Designing a minibinder for a putative pentatricopeptide protein from Rosa

The chemical problem at this site is how to cover a largely hydrophobic helical surface that has polar and charged groups around its edges. A binder must fit the exposed valines, isoleucines and leucines without burying those polar groups unpaired. Our target is a putative pentatricopeptide protein from Rosa, and our binder is a helical protein of 88 residues.

Target sequence: MKGFSSIMGSEEDVFIGNSLIHFYAECGDLDYARKLFDEMLERNTVSWTSLICGYDSRNMRKEAVSLFFEMVATGIKPNSVTMVCVISACAKLKDVALSERACVYMITTLVPKIQNKIKFV

Starting binder: PSEKEEKLEEKIGFVRMKLVIVIADEDTEDEKIKEKISKEAEEAFEKFIKGEISFKEAVKGFLDALEILPNKDSEAARKLLKLLRSLL

The two are predicted to dock like this:
Amino acid sequence: MKGFSSIMGSEEDVFIGNSLIHFYAECGDLDYARKLFDEMLERNTVSWTSLICGYDSRNMRKEAVSLFFEMVATGIKPNSVTMVCVISACAKLKDVALSERACVYMITTLVPKIQNKIKFV
Amino acid sequence: PSEKEEKLEEKIGFVRMKLVIVIADEDTEDEKIKEKISKEAEEAFEKFIKGEISFKEAVKGFLDALEILPNKDSEAARKLLKLLRSLL
């Protein structure tokens, strides 16, 4: 399991990588989960979400929020599961400025699919 | 708590409100439920922004509206109800 590193170039490889990230994050080995994540050739929304939620569940809240901004910066769209984990981290995080930045981003990007007329600031 | 912390808590509540709406919209295929959730969310959102109701009052309103729906026992409805209850 821990030898998994260099072959993440197909949809099956991404699925396997995501499953391993989730497994090690649940085991509390976030350093190894991060290493697997970093070694993937391709990463999708599930790859990022698994790691972010793993960090949040292990009380690494600042890191979870920072990973969220990395995800956004690379152009991968967060989904609702991602944002549940990020808002959970924000609710417990003492860094008001970082939490506020994450909240503002989520406020401006969360739009219900069937309601397109809501005005936002 | 400081003024900045209080304003942050309001933003957190706002994000959670929007997430409730988005999750319900993502997790159900029933268009009547989606429309009702969207309508209730829009009305609660406007009232909350105007200061007419608190965040918890808005969540309670969503809870009440969802609990009377005929398909409230679906997996999607159960997840949404659980989330809403956790915000109170």

All structures and changes in binding described here come from computation, with no laboratory measurement. Each candidate carries substitutions in the binder and is compared with the template, the best design so far. At the outset, the binder's helix 1 supplies nearly the whole interface.

1. We begin with R16Q, D25E and E42N, and the predicted call is greatly enhanced binding. In helix 1, Q16 keeps the arginine's contact with target I87, while E25 gives up the aspartate's contacts with target K113 and I114. Position 42, in helix 2, has no lasting contact before or after. Elsewhere, binder K11, I12 and F14 gain target F120, C90 and V111, respectively, though some other contacts disappear. The substituted residues' own contacts do not explain the gain, and none can be credited alone. This candidate becomes the template.

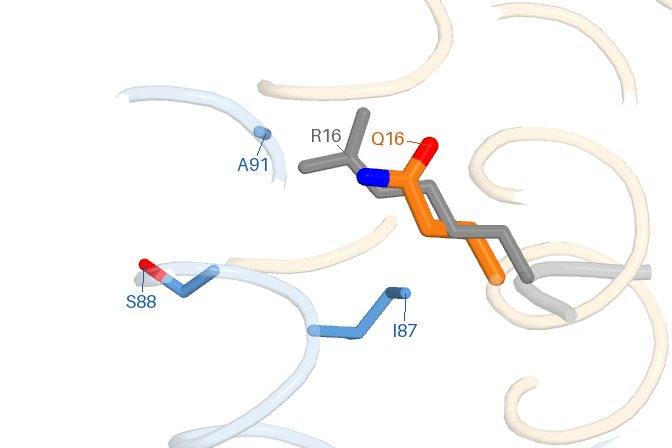
R16Q near target I87, S88 and A91, with the old side chain in gray, the new one in orange and target residues in blue. Only one of the repeated predictions is pictured each time, with dashes for its possible hydrogen bonds; the discussion ignores those that don't recur across predictions.

2. The binder with K18L and L83A is predicted to roughly match the template. In helix 1, K18 touches target L110, whereas leucine spreads across target I107, L110, V111 and I114. In helix 4, shortening L83 to alanine removes its contact with target S88. A gain and a loss may cancel, or neither may matter much. The template stays.

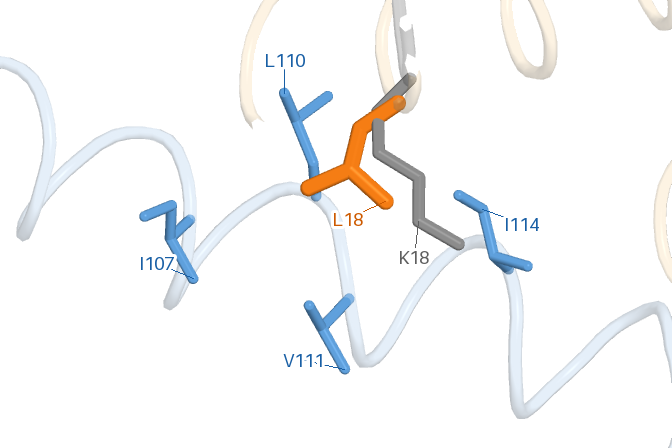
K18L beside target I107, L110, V111 and I114.

3. Modeling suggests that, with K18M and L19V, the binder loses much of its affinity. No reliable bound arrangement emerges, so we have only the old contacts to consider. Binder L19 lies against target S80, M83, V84 and L110, and a shorter, beta-branched valine may fill that space poorly. Since position 18 has just accepted leucine, L19V is the likelier cause, though it is not tested alone. We keep the template.

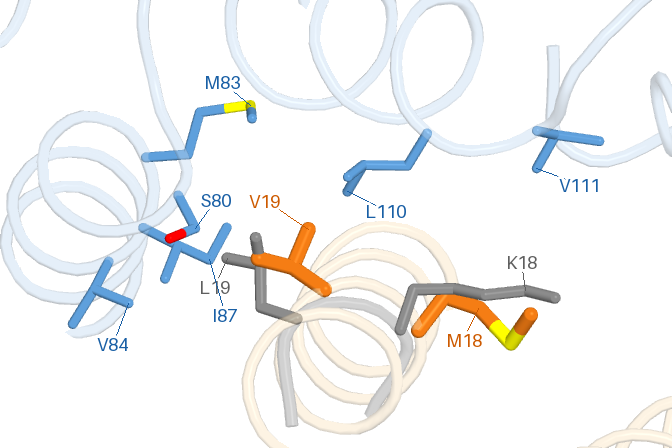
K18M and L19V superimposed on the template's pose, near target M83, V84, L110 and V111.

4. Together, E5D, F14I and A76T weaken predicted binding. In helix 1, the ring of F14 reaches target I107, V111 and F120, but isoleucine retains only I107. Position 5 grazes target V96 with either acid, and position 76, in helix 4, touches target V84 either way. The lost aromatic surface is a plausible cause, although the other substitutions may contribute. None is carried forward.

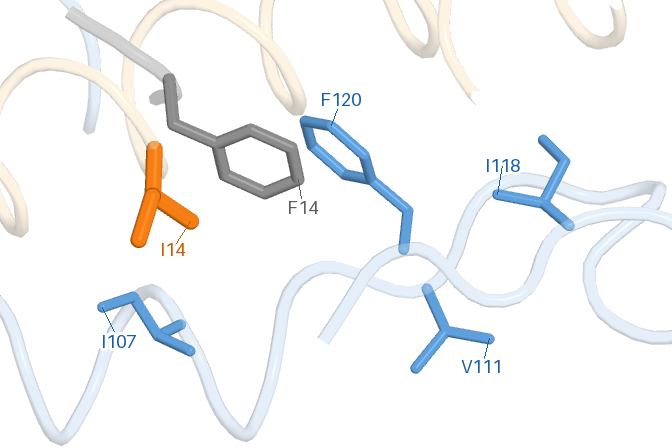
F14I with target I107, V111, I118 and F120.

5. Next comes E26L, for which the prediction is sharply reduced binding. Binder E26, on helix 1, forms a hydrogen bond with target S80. Leucine cannot do so, and the model no longer places the binder with confidence. We infer that this polar contact helps hold the helix in position. E26 stays.

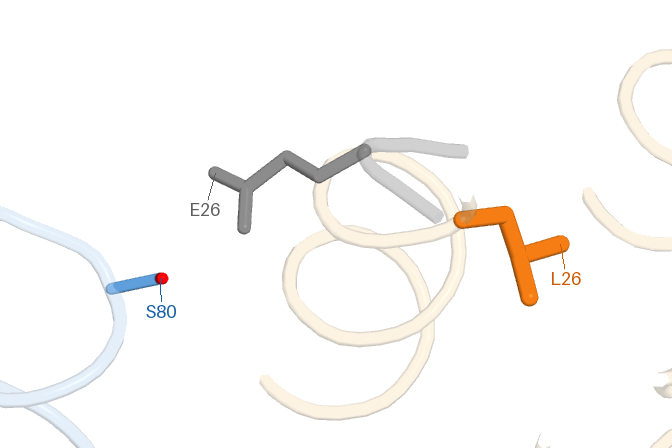
E26L overlaid on the template's pose beside target S80.

6. The candidate with A58S and K79T is expected to outbind the template. Position 58, in helix 3, stays clear of the target. In helix 4, K79 trades a salt bridge with target D56 for threonine's contact with target V84, and nearby binder E75 now meets target V81. Binder I12 and Q16 lose some contacts. A compact side chain may let helix 4 settle against the valines, but the serine's effect is not separated out. Both substitutions enter the template.

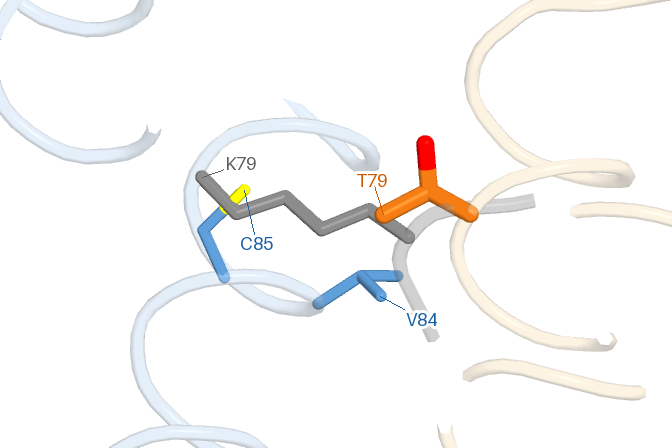
K79T near target V84 and C85, with the previous binder superimposed on the new pose.

7. With K18A, modeling suggests that the binder gains affinity. Alanine keeps the lysine's contact with target L110. Further along helix 1, I21 gains target I114 and K117, and V22 gains target K113, while F14 loses target F120. Removing a long, charged side chain may help this stretch fit its hydrophobic surroundings. Leucine, paired with L83A, brought no clear gain here despite touching more, so small size may matter as well. A18 joins the template.

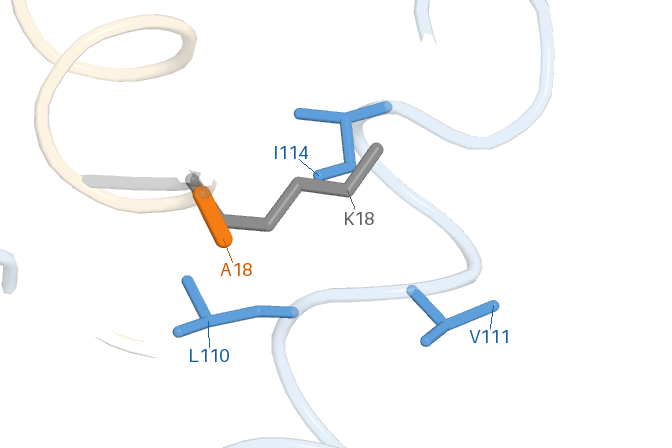
K18A facing target L110, V111 and I114.

8. The combination of I23L, E31F and S38E greatly weakens computed binding. Position 23, in helix 1, remains at the fringe of target S80 and V84. In helix 2, F31 loses the glutamate's faint contact with target K117, and E38 loses the serine's hydrogen bond to the K117 backbone. A backbone partner demands close geometry, which a longer side chain may miss. That makes S38E a suspect, without proving it responsible. The template is unchanged.

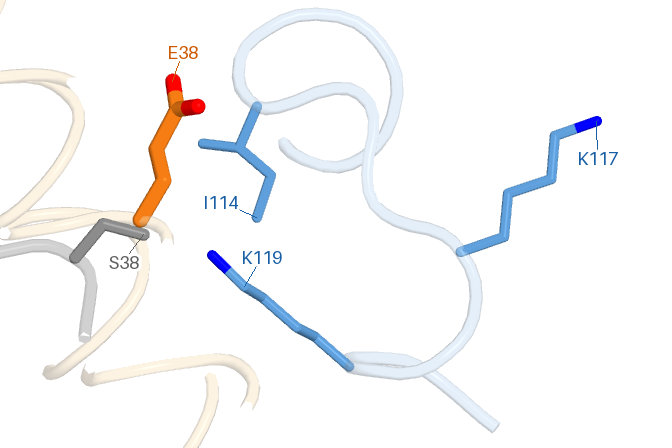
S38E near target I114, K117 and K119.

9. For I12V, E31D and L83F, the predicted call is little change in binding. V12 still touches target I87, and D31 drops the marginal contact with target K117. F83 keeps the leucine's contacts with target I87 and S88 and adds A91, but binder L87 loses that same alanine. Coverage seems merely to pass from one helix 4 residue to another. We retain the template.

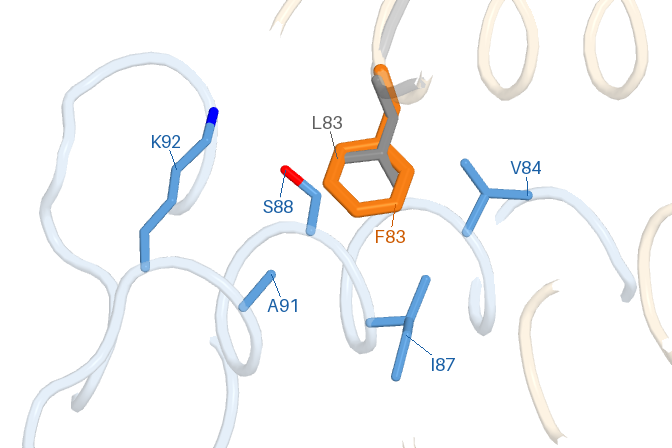
L83F with target V84, I87, S88, A91 and K92.

10. The binder with T79V is predicted to perform about as well as the template. Valine has nearly the shape of threonine, with a methyl replacing the hydroxyl, and both rest against target V84. The hydroxyl therefore appears dispensable. T79 remains.

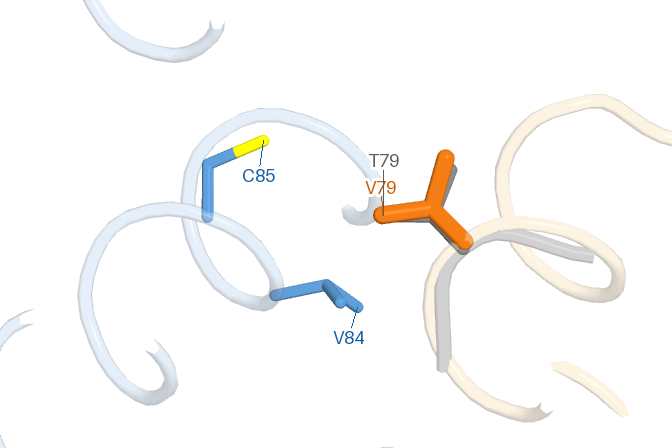
T79V beside target V84 and C85.

11. Modeling suggests that the binder retains its affinity with N42E and K82A. In the current template, N42 forms hydrogen bonds to the backbone of target K117 and K119. Glutamate instead bonds to the backbone of K119 and F120 and lies along target residues 118 to 120. Position 82, in helix 4, stays out of contact. The target's terminal loop seems to accept either polar arrangement, and neither substitution is kept.

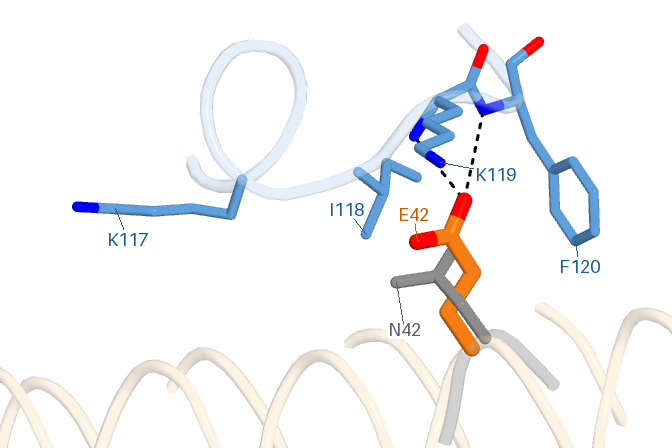
N42E alongside target K117, I118, K119 and F120.

12. L87M leaves predicted binding essentially unchanged. At this position near the end of helix 4, both leucine and methionine touch target A91. Two nonpolar side chains of similar size presumably cover this small residue equally well. The template keeps leucine.

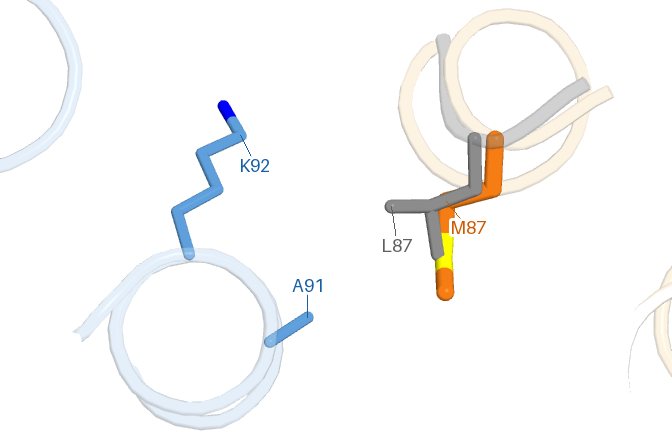
L87M next to target A91 and K92.

13. Now consider K11L, S58A and T79K, which are predicted to reduce binding severely. The model finds no dependable complex. Binder K11 lays its hydrocarbon chain against target C103, V104 and I107 and forms a salt bridge with target E100, a pairing that leucine cannot supply. The other substitutions undo candidate 6, removing the threonine that touches target V84. Earlier designs docked with A58 and K79, which points toward K11L, but the effects may combine. The template stands.

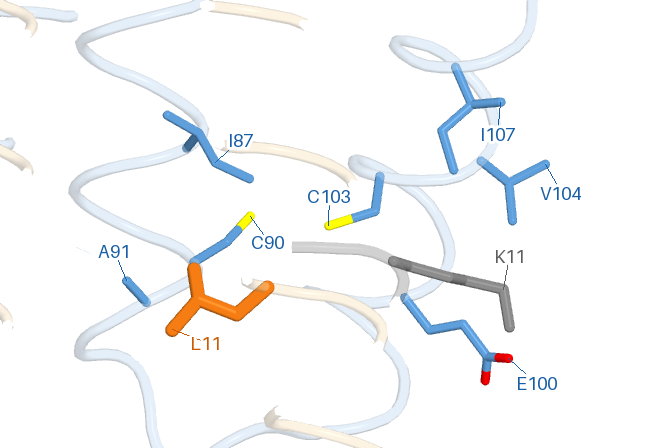
K11L superimposed on the template's pose, near target E100, C103, V104 and I107.

14. The candidate with E26D falls far short of the template in predicted binding. Aspartate keeps the charge but is shorter by a methylene, and the hydrogen bond to target S80 disappears. Binder I21 and S38 also lose target K117, and F14 loses target I118. Taken with E26L, this suggests that the position needs both a hydrogen-bonding group and enough reach. We keep glutamate.

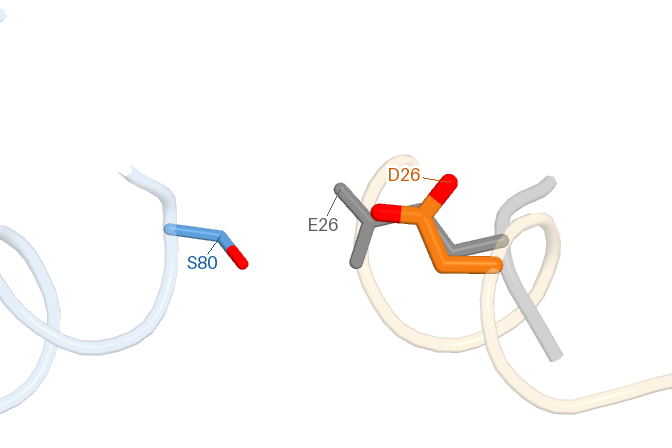
E26D beside target S80.

15. With M17L, the modeled affinity holds about steady. On helix 1, methionine only brushes target I118 and F120, and leucine only brushes I118. So peripheral a contact probably contributes little in either form. M17 stays.

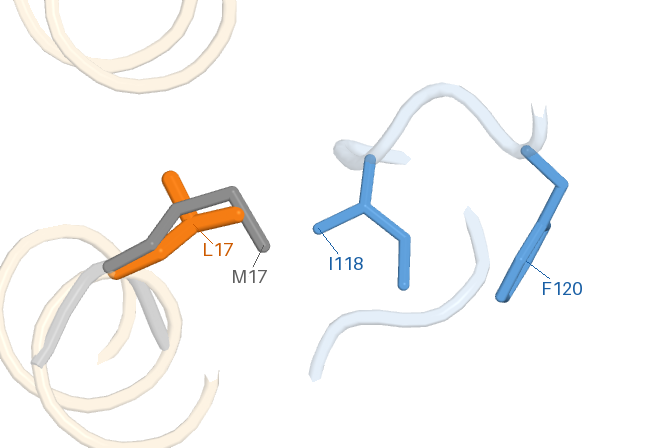
M17L near target I118 and F120.

16. V15F greatly weakens predicted binding. Binder V15 sits at the center of the interface, against target I87, M106 and I107. Phenylalanine keeps these and adds target M83 and L110, but binder K11 loses target C103 and I107, and A18 loses L110. The ring probably wedges its neighbors away from the surface, a reminder that a residue can touch more while the whole helix fits worse. Valine is retained.

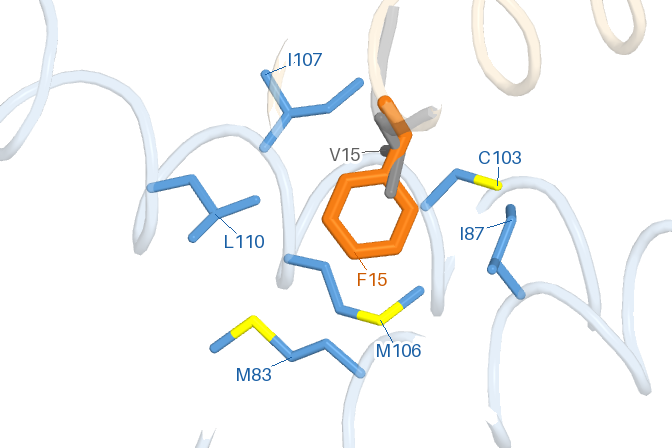
V15F among target M83, I87, M106, I107 and L110.

17. For F45W, E75F and T79L, the prediction is roughly unchanged binding. In helix 2, tryptophan makes a looser contact with target F120 than phenylalanine does. In helix 4, F75 meets target V81 as the glutamate does, while L79 exchanges threonine's steady contact with target V84 for glancing ones with V81, V84 and C85. The added bulk shows no net benefit, and the template stays.

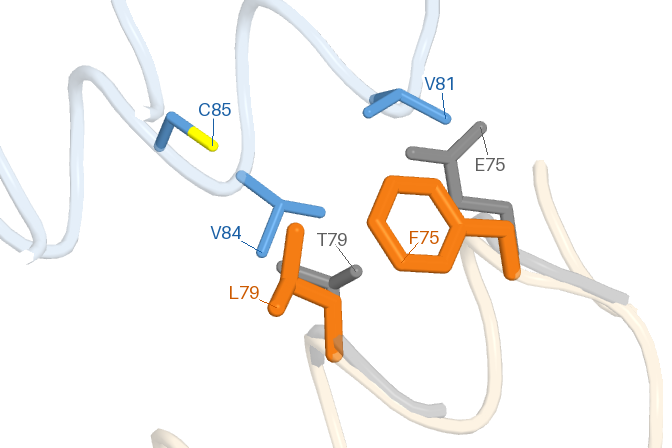
E75F and T79L near target V81, V84 and C85.

The best design overall is candidate 7, which carries R16Q, K18A, D25E, E42N, A58S and K79T. Its modeled interface is confident, and it is predicted to bind far better than the starting binder.

Final binder: PSEKEEKLEEKIGFVQMALVIVIAEEDTEDEKIKEKISKEANEAFEKFIKGEISFKESVKGFLDALEILPNKDSEAARTLLKLLRSLL

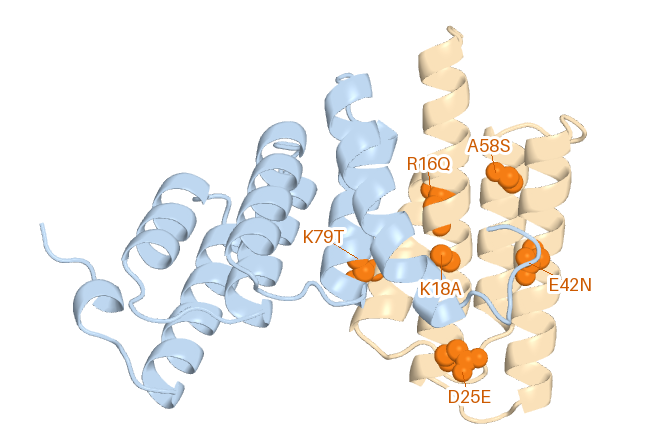
The final complex, with the target in pale blue, the binder in pale orange and side chains that differ from the start as orange spheres.

What does this target want from a binder? The predictions favor a closely fitted helix 1, with L8, I12, F14, V15, A18 and L19 covering the target's helical face. Size matters: alanine is favored at 18, and valine over phenylalanine at 15. Less certainly, because they were changed only alongside other residues, position 14 prefers its aromatic ring and position 19 its leucine.

The predictions also favor polar partners around that core. The clearest is binder E26, which reaches target S80, and K11 probably matters through its pairing with target E100. Along the target's terminal loop, binder S38 and N42 bond to the backbone, E25 and E46 pair with K117 and K119, and F45 meets F120. Helix 4 adds more forgiving contacts, with threonine or valine at 79 against target V84 and nonpolar residues at 83 and 87.

The changes to avoid, on these predictions, are crowding position 15 and shortening E26 or making it nonpolar. Replacing K11 or S38 also looks risky, and extra hydrophobic bulk at the edges offers no evident gain.